A methionine on one of the target's helices lies at the heart of this site, among leucines and several glutamates. The target is a transcriptional regulator of the Spx/MgsR family, and the binder is a 117-residue nanobody.

Target sequence: MSYLFVEYPKCTTCKRAKKWLDDHEVDYEDRHIVEKNPTAEELQKWIEKSELPIKKFFNTSGILYKEMNLSQKLKTLSEEEQIELLATNGMLVKRPILVGEDFVLVGFRDEAVWKETLKVNND

Starting nanobody: QWQLVESGGGLVQAGGSLRLSCTASGFTVSDNVMGWYRQTAGNEREWVAFIINPRRFIYADSVKGRFTISRDNAKNTVYLQMNSLKPEDTAVYYCAAFRKYQISMSWGQGTPVTVSS

Co-folded model of the target and the binder:
Amino acid sequence: MSYLFVEYPKCTTCKRAKKWLDDHEVDYEDRHIVEKNPTAEELQKWIEKSELPIKKFFNTSGILYKEMNLSQKLKTLSEEEQIELLATNGMLVKRPILVGEDFVLVGFRDEAVWKETLKVNND
Amino acid sequence: QWQLVESGGGLVQAGGSLRLSCTASGFTVSDNVMGWYRQTAGNEREWVAFIINPRRFIYADSVKGRFTISRDNAKNTVYLQMNSLKPEDTAVYYCAAFRKYQISMSWGQGTPVTVSS
Repeated sequence: MSYLFVEYPKCTTCKRAKKWLDDHEVDYEDRHIVEKNPTAEELQKWIEKSELPIKKFFNTSGILYKEMNLSQKLKTLSEEEQIELLATNGMLVKRPILVGEDFVLVGFRDEAVWKETLKVNND
Repeated sequence: QWQLVESGGGLVQAGGSLRLSCTASGFTVSDNVMGWYRQTAGNEREWVAFIINPRRFIYADSVKGRFTISRDNAKNTVYLQMNSLKPEDTAVYYCAAFRKYQISMSWGQGTPVTVSS
């Protein structure tokens, strides 16, 4: 069973994560976060599996996040409203996302988390 | 090429009502997140109301129960019905769209609303 790699090809962090996966011969299906944006149902499952706060799934550095003033407004939204908002546009969603059977990883700031989760050798 | 054109602003007495309209061209309101922001001098634009999908409407706490956002897909138009208006609702109201495949918001020109006491 291969992993699902949800990413934006123009994002530098996503390029680094993709190269890392390829270098470690990890098997994955590549999915464009804008063209095939995450659904509300998928996000609900991924958030639960990740055990992360919903806010970690928002692209908080994105122009859209800032223009919508979401840093202030998320506090007033229910979890269901936040999930439905994320499902409207892939540019709001934090990338990359790696989905496995037992885990969901969001972002690729620290490759050590990916290395430990995937149990890959670093020779 | 896209456009958002607001109308319906003006002067109204406190306790009165006003209906703002925003007609889109170049994209379909039903396919996008549509909403209203407002701005007073010296302040950043604040969120007023949004339609994120056909079942989900979001309002700022300050306008809940008084304002209603809606849309007419046949006219490609979004509305803001503003009831029980207060002087603090005085602002320039901006139609906004969060369009698929765009990295930033699309804004209308703004329509001024003045609520006199």

Numbering runs sequentially along each chain, with no antibody scheme. That methionine, target M68, meets the nanobody's Y37, F50, F98 and M105. CDR2 lies along the target helix bearing E81, E84, L85 and T88, while CDR3 reaches target N89 and M91. All structures and binding changes here come from a model's assessment of each interface, not from measurement.

## Design 1: I52L+F98L

With I52L+F98L, predicted binding is stronger, and this becomes the running best. In CDR2, isoleucine touches only target L85, whereas leucine also reaches E84 and T88. In CDR3, the smaller L98 keeps target L64 and N89 but gives up M68 and L92, and binder Q102 gains a backbone hydrogen bond to N89. Either substitution could be responsible.

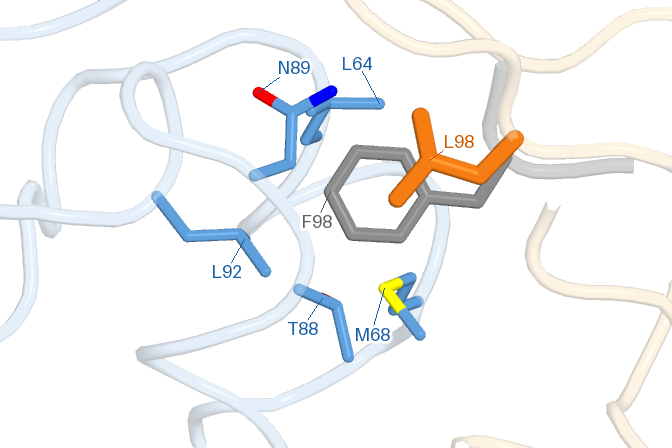
Binder F98L beside target L64, M68, N89 and L92, with the old side chain gray, the new one orange and target residues blue. Only one of the repeated predictions is pictured each time, with dashes for its possible hydrogen bonds; a bond that most other predictions lack is treated as absent in the text.

## Design 2: L52R

L52R makes predicted binding much weaker. Leucine rests against target E84, L85 and T88, but with arginine the model cannot place the nanobody reliably. Despite the nearby glutamates, this spot probably needs a compact nonpolar group against the helix.

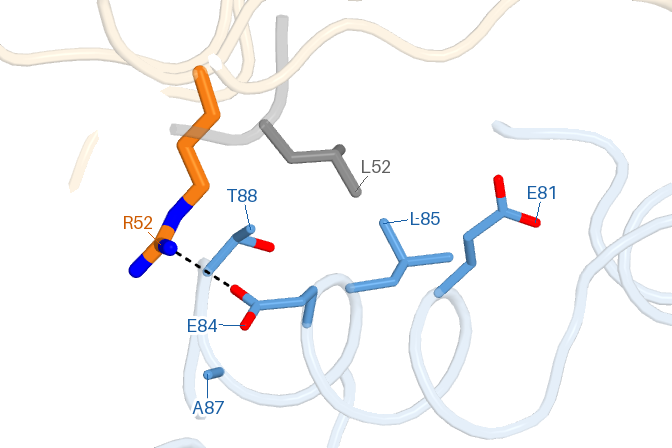
Binder L52R near target E81, E84, L85 and T88.

## Design 3: V33T+Y101F

Predicted binding is essentially unchanged by V33T+Y101F, and neither is kept. Threonine, similar in shape to valine, preserves the CDR1 contact with target T88. In CDR3, tyrosine lies against target V34, and phenylalanine against V34 and E35. Adding one hydroxyl and removing another seems to matter little.

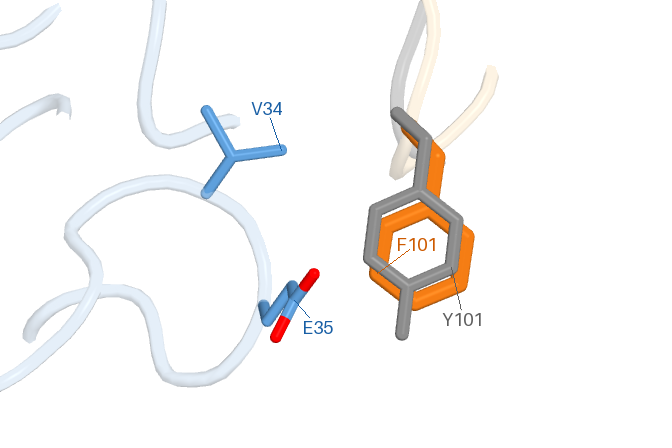
Binder Y101F beside target V34 and E35.

## Design 4: R56G

R56G leaves predicted binding about the same, so the running best stands. This CDR2 arginine forms salt bridges with target E80, E81 and E84, while glycine only grazes E84. Among other shifts, binder R55 picks up a salt bridge to E84, which may offset the loss.

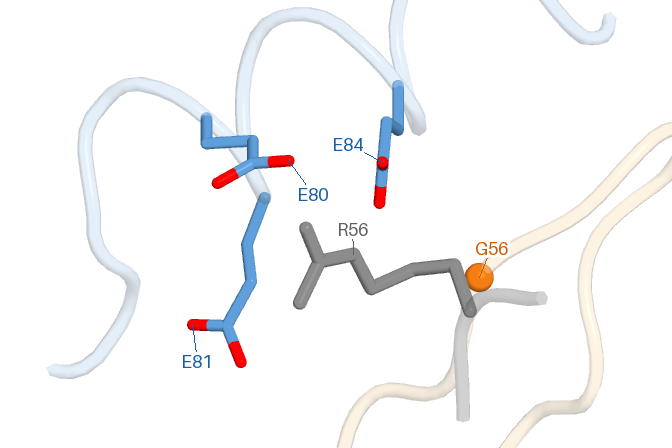
Binder R56G with target E80, E81 and E84.

## Design 5: F50I+L52E

Under F50I+L52E, predicted binding is greatly reduced. In the running best, binder F50 covers target M68 and binder L52 sits against target E84, L85 and T88; the variant has no dependable docking geometry. Losing the aromatic ring could hurt, as could putting a carboxylate beside an acidic helix, and this design cannot separate them.

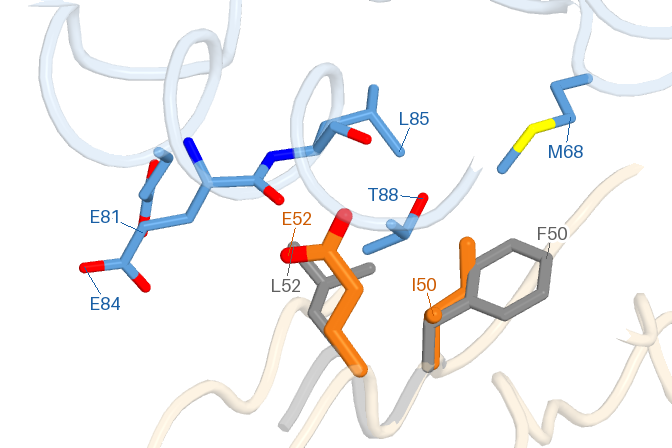
Binder F50I+L52E laid onto the earlier design's pose, near target M68, E84, L85 and T88.

## Design 6: K100Q

K100Q has little effect on predicted binding and is not carried forward. Lysine and glutamine both just brush target N89, suggesting that the charge at this CDR3 position contributes little.

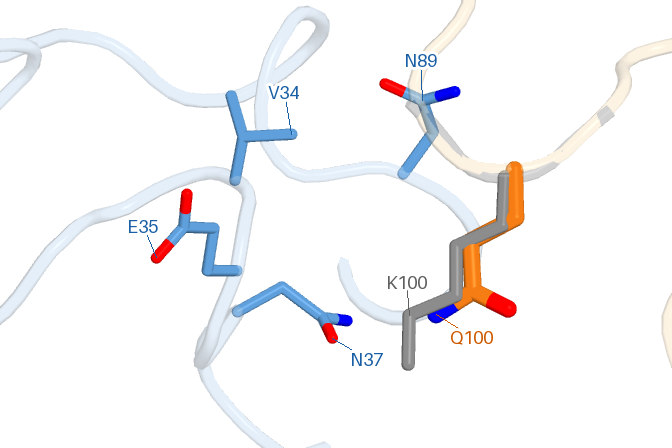
Binder K100Q near target V34, E35, N37 and N89.

## Design 7: R99G

Predicted binding is improved by R99G, which joins the running best. Position 99 hydrogen bonds to target N89 through its backbone, so that bond survives removal of the side chain. Binder K100 adds its own backbone bond to N89, while binder Y101 loses target V34. Glycine's flexibility plausibly lets CDR3 settle around the asparagine.

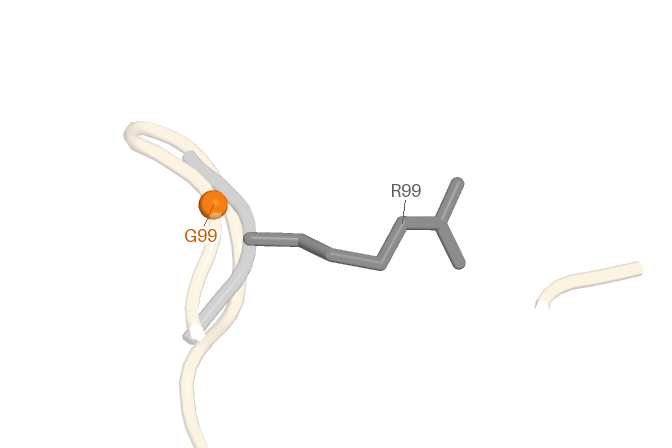
Binder R99G, with no target residue close enough to be drawn.

## Design 8: R56H

With R56H, predicted binding holds steady, and arginine stays. Salt bridges to target E80 and E84 give way to a hydrogen bond with E80 and packing against both. A largely neutral polar ring apparently serves as well as a positive charge here.

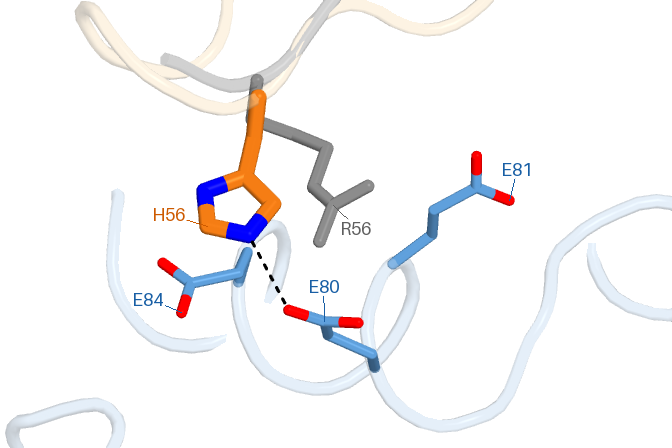
Binder R56H beside target E80, E81 and E84.

## Design 9: S104K

S104K leaves predicted binding much as it was and is not retained. Serine and lysine alike only skim target I63, L64 and E67. The added charge in CDR3 finds no salt bridge with that glutamate, consistent with a peripheral position.

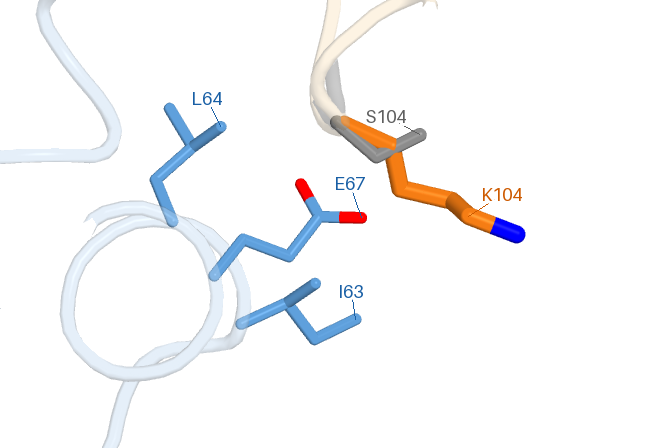
Binder S104K near target I63, L64 and E67.

## Design 10: R56H+I103M

For R56H+I103M, predicted binding is comparable to the running best, which stays in place. Histidine again trades the salt bridges for a hydrogen bond to target E80. In CDR3, methionine lies against target M91 just as isoleucine does, so either hydrophobic side chain seems adequate.

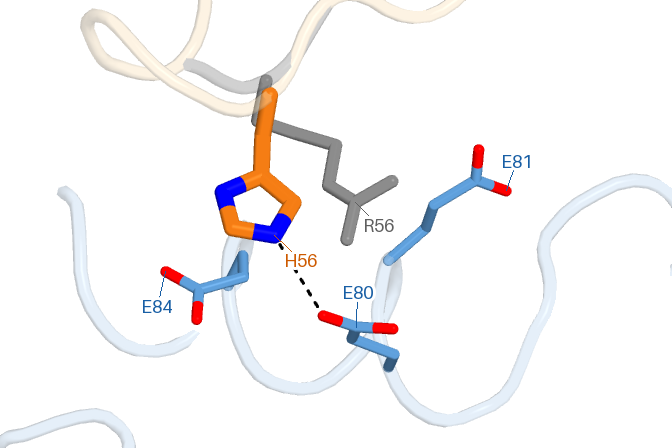
Binder R56H with target E80, E81 and E84.

## Design 11: L52E

With L52E alone, predicted binding is far weaker. Leucine's seat against target E84, L85 and T88 gives way to a complex too uncertain to interpret. This substitution could therefore account for design 5, leaving the effect of F50I unknown. Since both charges fare badly at position 52, lost nonpolar packing is a likelier common cause than repulsion.

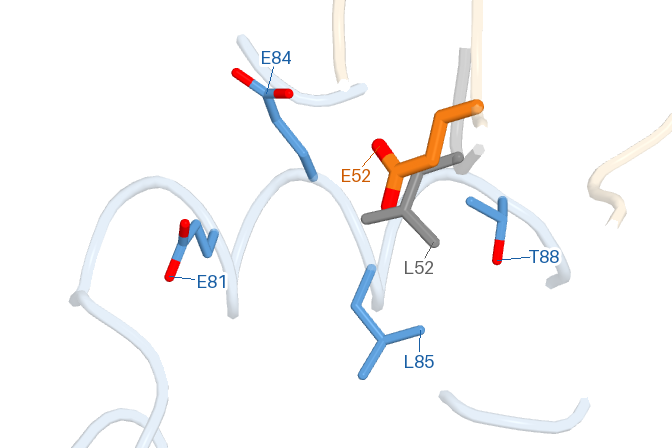
Binder L52E laid onto the earlier design's pose, beside target E81, E84, L85 and T88.

## Design 12: R56H+I58E

Predicted binding is sharply reduced with R56H+I58E, and no trustworthy arrangement of the complex emerges. R56H alone is neutral on this same background, which points to I58E. The CDR2 isoleucine lies against target E81, so a glutamate there would probably bring like charges together while removing hydrophobic surface.

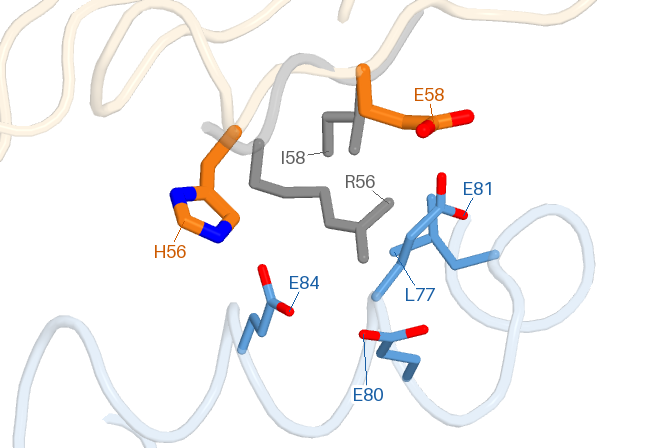
Binder R56H+I58E laid onto the earlier design's pose, near target L77, E80, E81 and E84.

## Design 13: R56T

R56T gives stronger predicted binding and enters the running best. Threonine gives up the salt bridges to target E80 and E84 and simply rests against E84. In the framework, binder Y37 shifts from target M68 to E67, hydrogen bonding to its backbone, and binder R45 gains a backbone bond to target N69.

Removing arginine cannot be the whole explanation, because glycine and histidine bring no gain. Threonine's short, branched shape may let the nanobody seat a little differently.

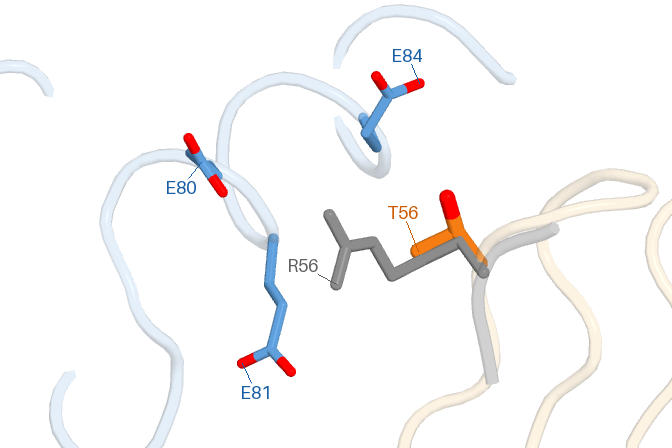
Binder R56T beside target E80, E81 and E84.

## Design 14: I58F+S104T

With I58F+S104T, predicted binding is much weaker. Phenylalanine keeps isoleucine's contacts with target L77 and E81 and adds L85, while threonine presses on target E67, which serine hardly reaches. However, binder Y37 moves from E67 back to M68, and both it and binder W47 lose hydrogen bonds to the target backbone.

Added bulk may displace the framework. The tolerance for S104K makes I58F the likelier cause, but neither substitution is tested alone.

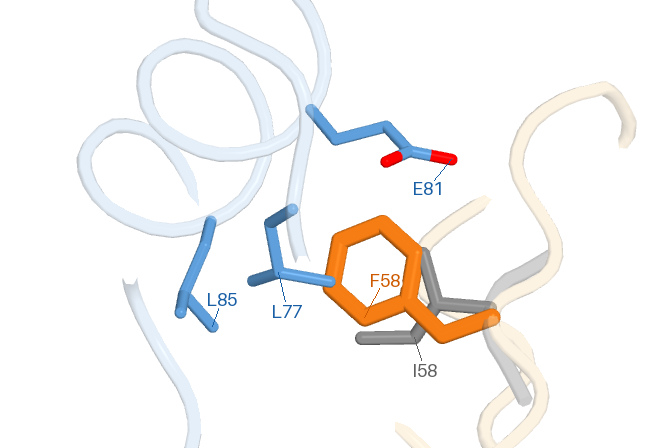
Binder I58F with target L77, E81 and L85.

## Design 15: M105L

Predicted binding is effectively unchanged by M105L, so methionine remains. Leucine keeps the backbone hydrogen bond and packing with target E67 but loses M68. That particular CDR3 contact with the methionine appears dispensable.

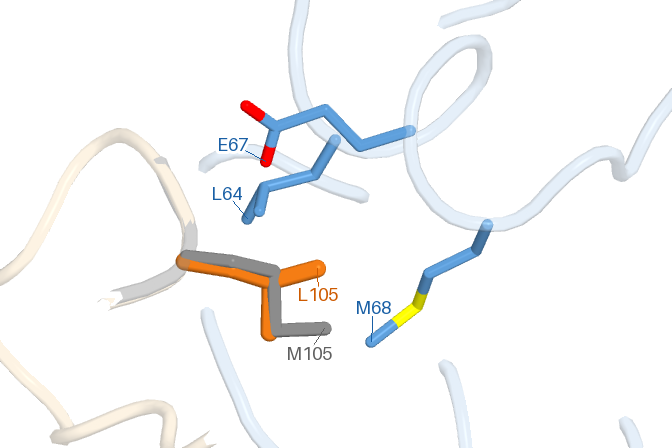
Binder M105L near target L64, E67 and M68.

## Design 16: L52I+L98W

L52I+L98W reduces predicted binding, and the running best stands. Isoleucine keeps target E84 and L85 but loses T88. Tryptophan exchanges leucine's contacts with target L64 and N89 for M68, L85 and a hydrogen bond to T88, while binder Y37 switches from target E67 to M68. As in design 1, the leucine pair beats isoleucine plus an aromatic, perhaps through better shape fit, though the two positions remain entangled.

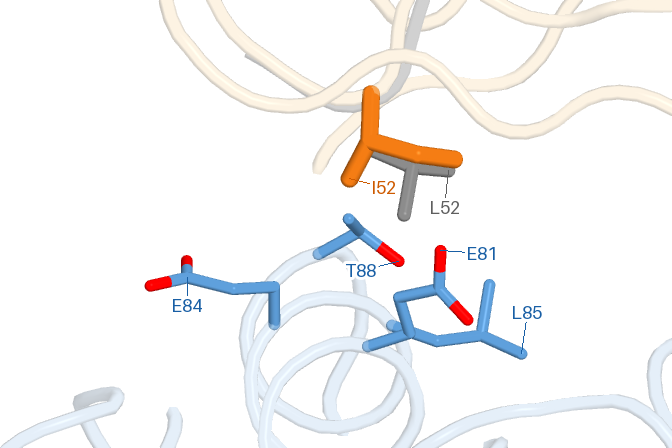
Binder L52I beside target E81, E84, L85 and T88.

## The final design

The overall best is design 13, which carries I52L+R56T+F98L+R99G. Its predicted binding is far stronger than that of the start, and its interface is modelled with confidence.

Final sequence: QWQLVESGGGLVQAGGSLRLSCTASGFTVSDNVMGWYRQTAGNEREWVAFILNPRTFIYADSVKGRFTISRDNAKNTVYLQMNSLKPEDTAVYYCAALGKYQISMSWGQGTPVTVSS

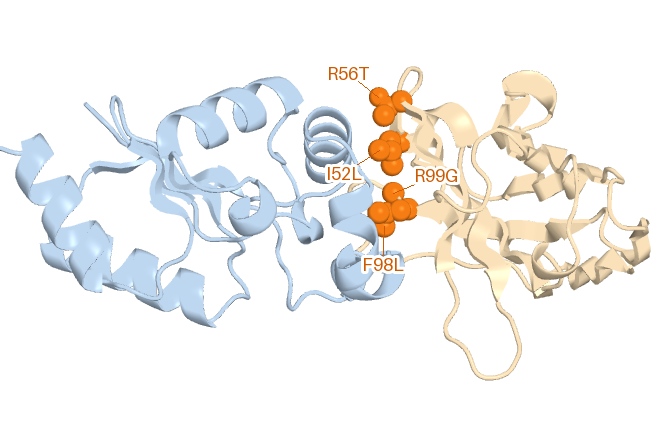
The whole final complex, with the target pale blue, the binder pale orange and side chains that differ from the start as orange spheres.

## What this target wants

Along the target's E81 to T88 helix, the predictions favor moderately sized aliphatic side chains, despite the acidic surroundings: leucine at binder position 52 and isoleucine at 58. Threonine is the best residue tried at 56, where salt bridges appear unnecessary.

Around target N89, they favor leucine at binder 98, tested only alongside L52, and glycine at 99, with the backbone of binder residues 99, 100 and 102 supplying hydrogen bonds. Binder Y37, R45, W47, F50 and M105 hold the target's E67 to N69 stretch through packing and backbone hydrogen bonds, although most of these go untested individually. Binder positions 33, 100, 101, 103 and 105 tolerate the modest substitutions tried, and 104 accepts lysine.

The predictions argue most clearly against either charge at binder 52. From paired substitutions, they also disfavor an acid at 58 and, less certainly, large aromatics at 58 or 98.